The target is 3-dehydroquinate dehydratase from Fibrobacter.

Target sequence: MPTDSQKYLVGLVSPETLTAAESEELHPARIDFESCDILEIRYDFFDESEWQGLSARIRKLVPKAIQLGTIRLKRDGGTFPDARAIERLGLFEQILNASDVPEWLDLERDCLHDYDKLRELAAPKGVKILISEHNFTRIPTDLELKNYLTDVKRVKADGIKIAAMSNSDDDCSRLYKFAKRAKGFKFIAAFGMGETGKISRIWSLKEGANLTYGSIGKAAAPGQIDVALMRKAIDRLENTTSQIELSSFLNIF

Starting nanobody: EVQLVESGGGVVQPGGSLRLSCAASGFTIDDYNMYWYRQAAGIERELIASIAPGDSTDYVDSVKGRFTISRDNSENTMYLQMNSLRAEDTGLYYCASMYFFGGDQYDFYMYWGQGTLVTVSS

Modelled complex:
Amino acid sequence: MPTDSQKYLVGLVSPETLTAAESEELHPARIDFESCDILEIRYDFFDESEWQGLSARIRKLVPKAIQLGTIRLKRDGGTFPDARAIERLGLFEQILNASDVPEWLDLERDCLHDYDKLRELAAPKGVKILISEHNFTRIPTDLELKNYLTDVKRVKADGIKIAAMSNSDDDCSRLYKFAKRAKGFKFIAAFGMGETGKISRIWSLKEGANLTYGSIGKAAAPGQIDVALMRKAIDRLENTTSQIELSSFLNIF
Amino acid sequence: EVQLVESGGGVVQPGGSLRLSCAASGFTIDDYNMYWYRQAAGIERELIASIAPGDSTDYVDSVKGRFTISRDNSENTMYLQMNSLRAEDTGLYYCASMYFFGGDQYDFYMYWGQGTLVTVSS
């Protein structure tokens, strides 16, 4: 069970980085996996024939990591076809019938009508559900964020996530306000994407969030931070007193 | 090579109309989020409209009801229809595209055009 003071770093598992980590004990991808508290299985990156075995493969490499299973729709930035969205509940059922399963599943906000059914499938296995929303255009307004929070609280989900495109130096303040209002969820992620959102991936953890996401095995795109650097920043966060100080640390490497 | 090339800018009187085009090459526009931004002199570039895969659109309040974003996938071209233009709409208009490396929603790059100038003056 996460605690209010503990901060969680998520890294995304891809076929390339998983294969590399399996083949070499000292491969940088393996070191990156071990920097994370949570490994996200992006099922949409893998052939469907592999899905039921992925939790076990990752458990073998990093037995202590919490696993988060995600079938990401194309409209939310993934590769799973939007036309197949109706199939996802059945696919989650197949994942949950495997001998090793992730501790968490991601369900996108626009599929909340499936939440009760997914919980019925997940709860007997002790699997928790994170509700996610992505806005690739802008940080939502305070009203939109409040409505999102209300929807997720109404279904009594275990966690809440928003990732939104930042377009200015100060628009992530709305995400920090959202994270504070989300107090009570087991996982709270609220960060900006893009160059001006970069600092919020860490600073949100000072502002009410306890979950954030970093990159594994790739040079970071604008606005991303690799998990090894994020681990260092998170480990010193208690002694970091301003966003300016944090920004200086992130630029040192 | 990914390229975005805007056209259709010009000088127009208040109340007039323009249609901007954004011709894309190197990728297929219907798979990506596409955007129009504008930049007035001395001001930061601001988002004004977006169109997502599946053609869901979004607009900032200042252009809602006056501007329409669309795309023609057969021509690989995005458009911005601007009606009821006002002096405040004067600026350099950029199209942009969000590209995801390997399908990772947190690992993306923004491709930008060079912009097309719109001047609204009486």

Every structure and binding outcome here comes from computation, not measurement.

## Candidate 1

Q: The binder's Gly103 grazes the target near Phe45, while its Phe108 rests on target Met165, Met193 and Gly194. Do leucine in place of Gly103 and proline in place of Phe108, both in CDR3, strengthen binding over the starting sequence?

A: No, predicted binding weakens, so the start remains the parent sequence, the best design so far. No reliable pose emerges. Proline may cost aromatic packing and bend the loop, but neither edit is tested alone.

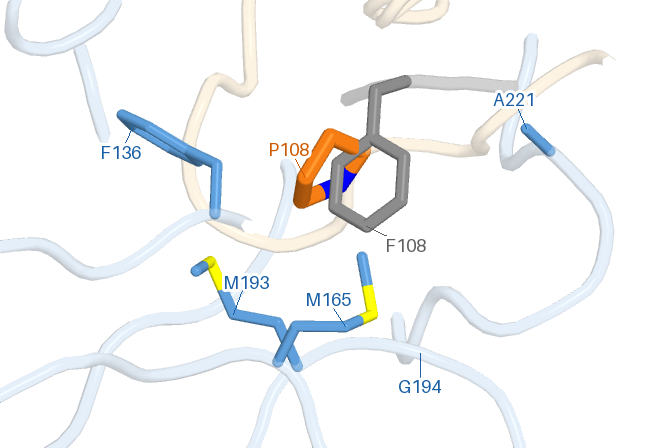
Proline in place of Phe108 near target Met165, Met193 and Gly194, with the old side chain gray, the new orange and target residues blue. In every panel, a dashed line is a polar contact in that particular model; the description keeps to bonds found in a majority of the models.

## Candidate 2

Q: Gly102 in CDR3 lightly brushes target Phe45 and Lys218. Is isoleucine in place of Gly102 a gain, a loss or neutral?

A: A predicted loss, and the edit is dropped. The binder cannot be placed confidently. Perhaps a side chain that branches so near the backbone fits this turn poorly.

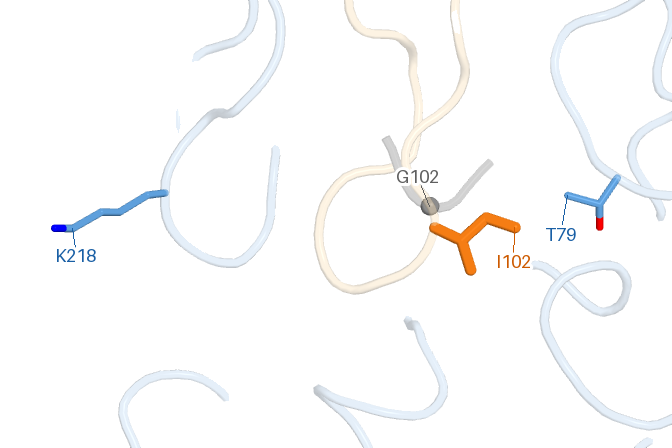
Isoleucine in place of Gly102, with target Thr79 and Lys218.

## Candidate 3

Q: Gly103 in CDR3 only skims target Arg42, Phe45 and Gly77 through Thr79. What is the verdict on methionine in place of Gly103?

A: Favorable: predicted binding is stronger, and the edit is kept. Methionine lies against target Ser14 and Phe45, probably filling space that glycine leaves empty. Among other shifts, binder Asp104 gains a salt bridge to target Arg201, and binder Glu44 no longer sits near the target's like-charged Asp169.

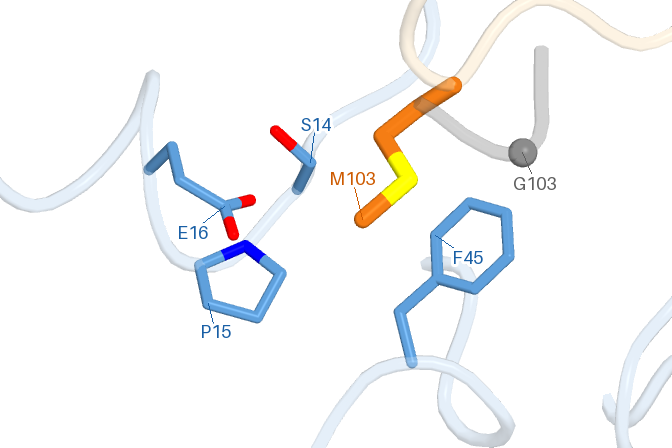
Methionine in place of Gly103 near target Ser14 and Phe45, with the old binder laid onto the new pose.

## Candidate 4

Q: Asp31 in CDR1 forms a salt bridge with target Lys74, and binder Met103 touches target Ser14 and Phe45. Are proline in place of Asp31 and glutamate in place of Met103 bad news?

A: Yes, predicted binding is far weaker, and the parent sequence stands. With no dependable pose, a plausible reading is that one edit removes a charge pair while the other puts a charge against a nonpolar ring.

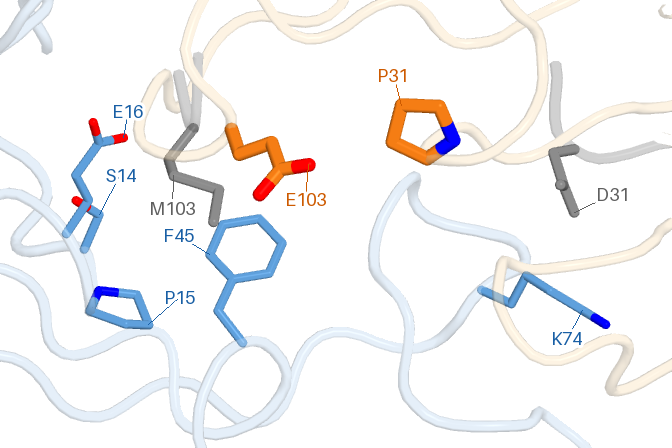
Glutamate in place of Met103 and proline in place of Asp31, with target Ser14, Phe45 and Lys74.

## Candidate 5

Q: Binder Asp31 pairs with target Lys74. Tyr106 in CDR3 hydrogen-bonds to target His134 and Lys161, in a pocket lined by Ala163, Phe191, Met193 and Tyr213. Do serine in place of Asp31 and arginine in place of Tyr106 bring stronger binding?

A: No, modelled binding weakens greatly, and both are discarded. No trustworthy pose results. Serine gives up the salt bridge, and arginine may be repelled by target Lys161.

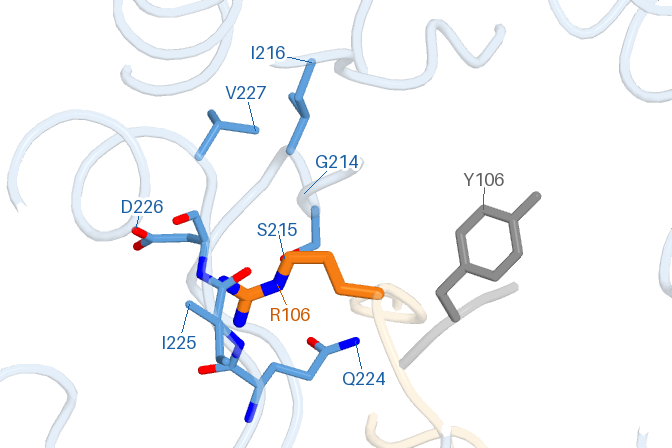
Arginine in place of Tyr106, laid onto the earlier design's pose, with target Gly214, Ser215 and Gln224.

## Candidate 6

Q: Binder Tyr106 offers its hydroxyl to target His134 and Lys161. Is phenylalanine in place of Tyr106 a gain, a loss or neutral?

A: A predicted loss, so tyrosine stays. The ring still occupies the pocket, but both hydrogen bonds vanish, as does the salt bridge from binder Asp104 to target Arg201. The pocket appears to reward a polar tip as well as packing.

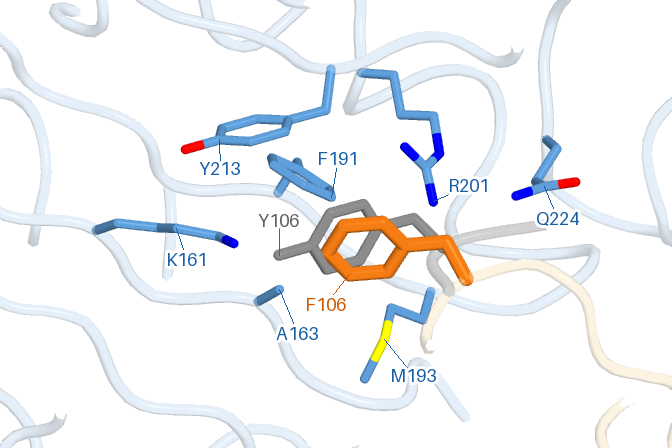
Phenylalanine in place of Tyr106, with target Lys161, Phe191, Met193 and Tyr213.

## Candidate 7

Q: Asp30 in CDR1 grazes target Lys74, Ser50 in CDR2 hydrogen-bonds to target Thr137, and Phe101 in CDR3 leans on target Ala221. What is the verdict on glutamate in place of Asp30, arginine in place of Ser50 and tyrosine in place of Phe101?

A: Unfavorable: computed binding is much weaker, and none is kept. The pose is uncertain. Arginine may crowd the spot where the small serine fits, though the edits cannot be separated.

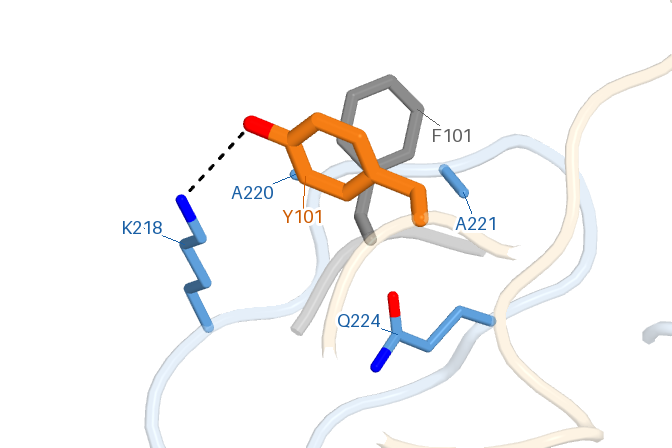
Tyrosine in place of Phe101, with target Ala220, Ala221 and Gln224.

## Candidate 8

Q: Binder Asp30 skims target Lys74, binder Phe101 meets target Ala221, and binder Tyr106 fills the pocket. Are tryptophan in place of Asp30, threonine in place of Phe101 and asparagine in place of Tyr106 bad news?

A: Yes, binding is predicted to weaken, leaving the parent sequence unchanged. There is no reliable pose to inspect, but asparagine is probably too short to reach tyrosine's hydrogen-bond partners. The other edits may also contribute.

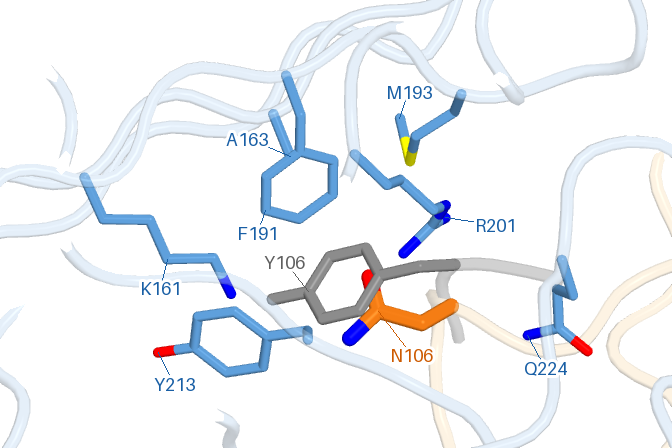
Asparagine in place of Tyr106, with target Lys161, Phe191 and Tyr213.

## Candidate 9

Q: Pro53 in CDR2 sits against target Lys74. Does isoleucine in place of Pro53 give stronger binding than the parent sequence?

A: Yes, stronger binding is predicted, and the edit carries forward. Isoleucine reaches both Lys74 and Arg75 of the target, whose long carbon stems likely suit a nonpolar neighbor. Contacts also shift elsewhere, with binder Asp104 trading its salt bridge to target Arg201 for a hydrogen bond to target Gln224.

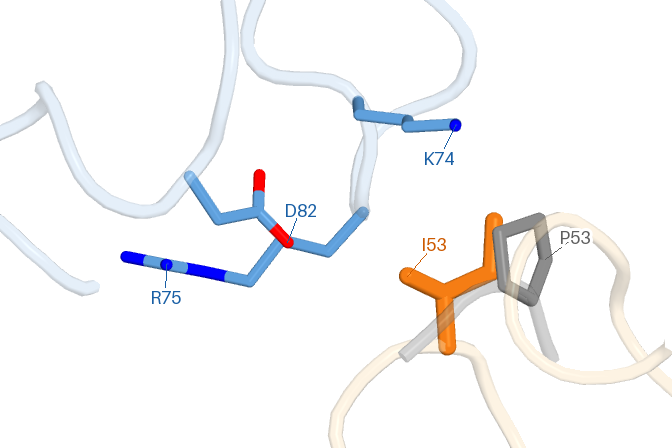
Isoleucine in place of Pro53, with target Lys74, Arg75 and Asp82.

## Candidate 10

Q: Binder Asp31 pairs with target Lys74, and Gln105 in CDR3 hydrogen-bonds to target Arg72, His134 and the Asp76 backbone. Are tryptophan in place of Asp31 and aspartate in place of Gln105 together a gain, a loss or neutral?

A: A large predicted loss, and neither is retained. No convincing pose forms. Tryptophan cannot make the salt bridge, and aspartate, shorter than glutamine and lacking its donor group, may disrupt the hydrogen bonds.

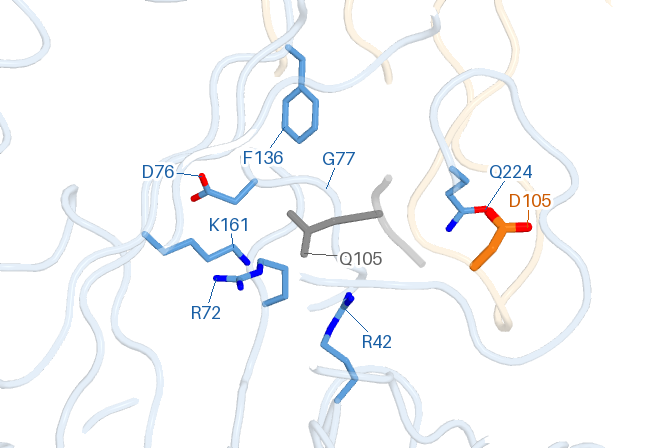
Aspartate in place of Gln105, laid onto the earlier design's pose, with target Arg72, Asp76 and Gly77.

## Candidate 11

Q: Ala52 in CDR2 has no steady target contact. In CDR3, Phe101 touches target Ala220 and Ala221, and Asp107 touches target Ala221 and Gln224. What is the verdict on leucine in place of Ala52, isoleucine in place of Phe101 and glycine in place of Asp107?

A: Favorable: modelled binding strengthens, and all three join the parent sequence. Leucine brushes target Phe136 and Thr137, isoleucine holds target Ala221, and glycine only grazes aspartate's former partners. These contacts do not explain the gain.

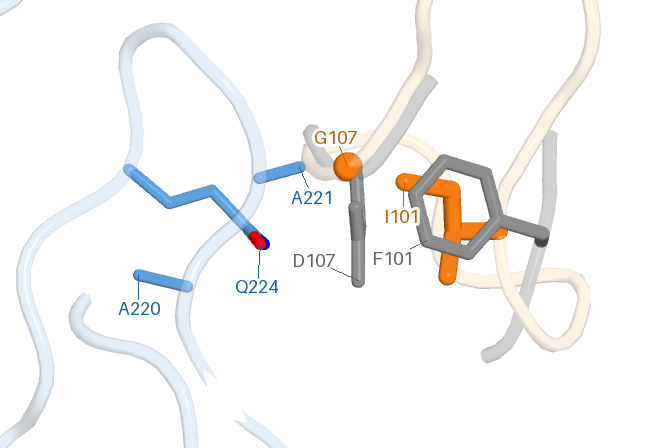
Glycine in place of Asp107 and isoleucine in place of Phe101, with target Ala220, Ala221 and Gln224.

## Candidate 12

Q: Binder Gln105 now hydrogen-bonds to target Arg42 and His134, and binder Tyr106 to target Lys161. Are proline in place of Gln105 and glutamate in place of Tyr106 bad news?

A: No, they are good news for predicted binding, and both are kept. Proline gives up glutamine's hydrogen bonds but still touches target Gly77. Glutamate forms a salt bridge with target Lys161, hydrogen-bonds to target His134 and retains much of the pocket packing. The charge pair may compensate for the lost ring, and proline may stiffen the loop, but the credit belongs to the pair.

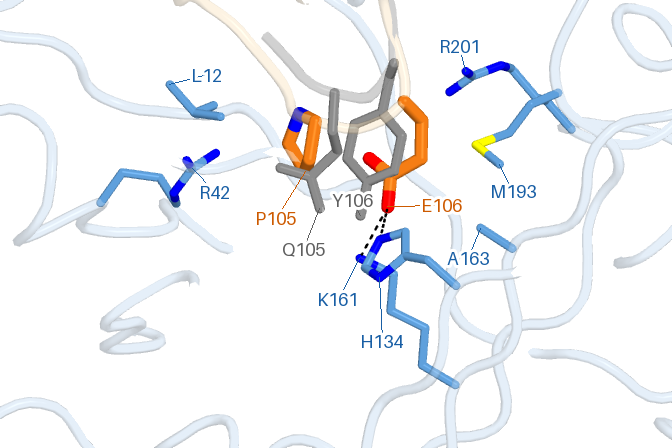
Glutamate in place of Tyr106 and proline in place of Gln105, with target Arg42, His134 and Lys161.

## Candidate 13

Q: In CDR3, Gly102 hardly reaches target Phe45, while Tyr109 rests on target Ala221 and Pro222 and hydrogen-bonds to the Ala220 backbone. Do tyrosine in place of Gly102 and isoleucine in place of Tyr109 strengthen binding?

A: Yes, computed binding is stronger, and both carry forward. The new tyrosine covers target Phe45, Gly78 and Thr79. Isoleucine merely skims target Pro222, while binder Asp104 gains hydrogen bonds to the target backbone at Ala220 and Ala221. A flat ring may suit position 102 better than the branched isoleucine tried there earlier, though its effect is not isolated.

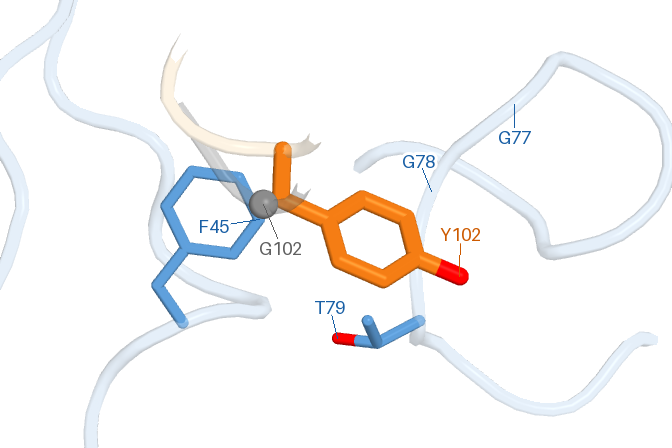
Tyrosine in place of Gly102, with target Phe45, Gly78 and Thr79.

## Candidate 14

Q: Tyr35 in CDR1 lies on target Phe136 and bonds to its backbone. Binder Tyr102 covers target Phe45, Gly78 and Thr79, and binder Asp104 bonds to target Ala220 and Ala221. Do lysine in place of Tyr35, aspartate in place of Tyr102 and glutamine in place of Asp104 amount to a gain, a loss or no change?

A: A large predicted loss, so the parent sequence stands. Lysine keeps the backbone bond but loses the packing, aspartate retains only target Phe45, and glutamine bonds to the target backbone at Lys218 and Ala220 with less packing nearby. Removing the aromatic rings plausibly contributes.

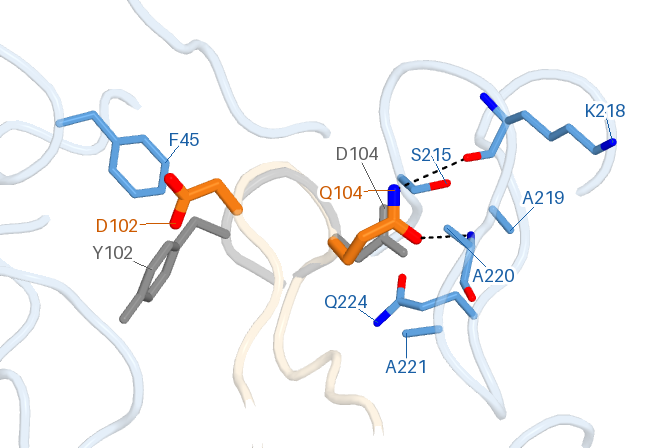
Glutamine in place of Asp104 and aspartate in place of Tyr102, with target Phe45, Lys218, Ala220 and Gln224.

## What the predictions favor

The best design is candidate 13, predicted to bind far better than the start.

Final sequence: EVQLVESGGGVVQPGGSLRLSCAASGFTIDDYNMYWYRQAAGIERELIASILIGDSTDYVDSVKGRFTISRDNSENTMYLQMNSLRAEDTGLYYCASMYFIYMDPEGFIMYWGQGTLVTVSS

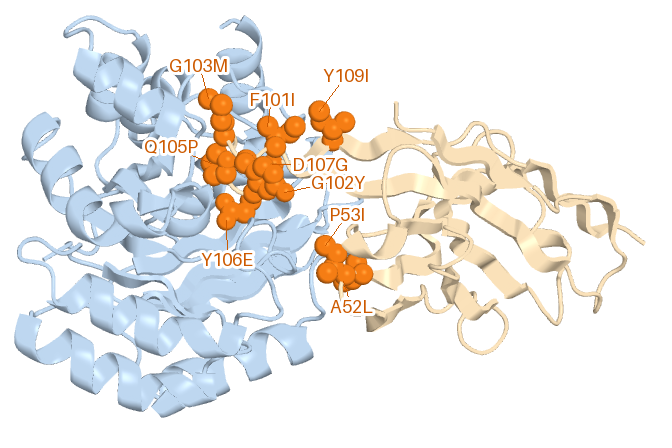
The final complex, with the target pale blue, the binder pale orange and side chains that differ from the start as orange spheres.

The predictions favor an interface carried largely by CDR3. Binder position 106 suits a hydrogen-bond acceptor long enough to reach target His134 and Lys161, either tyrosine or, alongside Pro105, glutamate. Near target Phe45, methionine outranks glycine at binder position 103, although Tyr102 supplies that packing in the final design. Binder Asp104 holds the target backbone at Ala220 and Ala221, and binder Phe108 lays its ring on target Met165 and Met193.

Outside CDR3, the favored binder has an acid at position 31 for target Lys74, nonpolar isoleucine at 53 beside target Lys74 and Arg75, an aromatic ring at 35 for target Phe136, and a small polar side chain at 50 for target Thr137.

The clearest binder choices to avoid, each tested alone, are isoleucine at 102 and phenylalanine at 106. Combined edits also argue, less directly, against losing Asp31, Tyr35 or Phe108, against arginine at 50 or 106, against asparagine at 106, and against acids at 102, 103 or 105.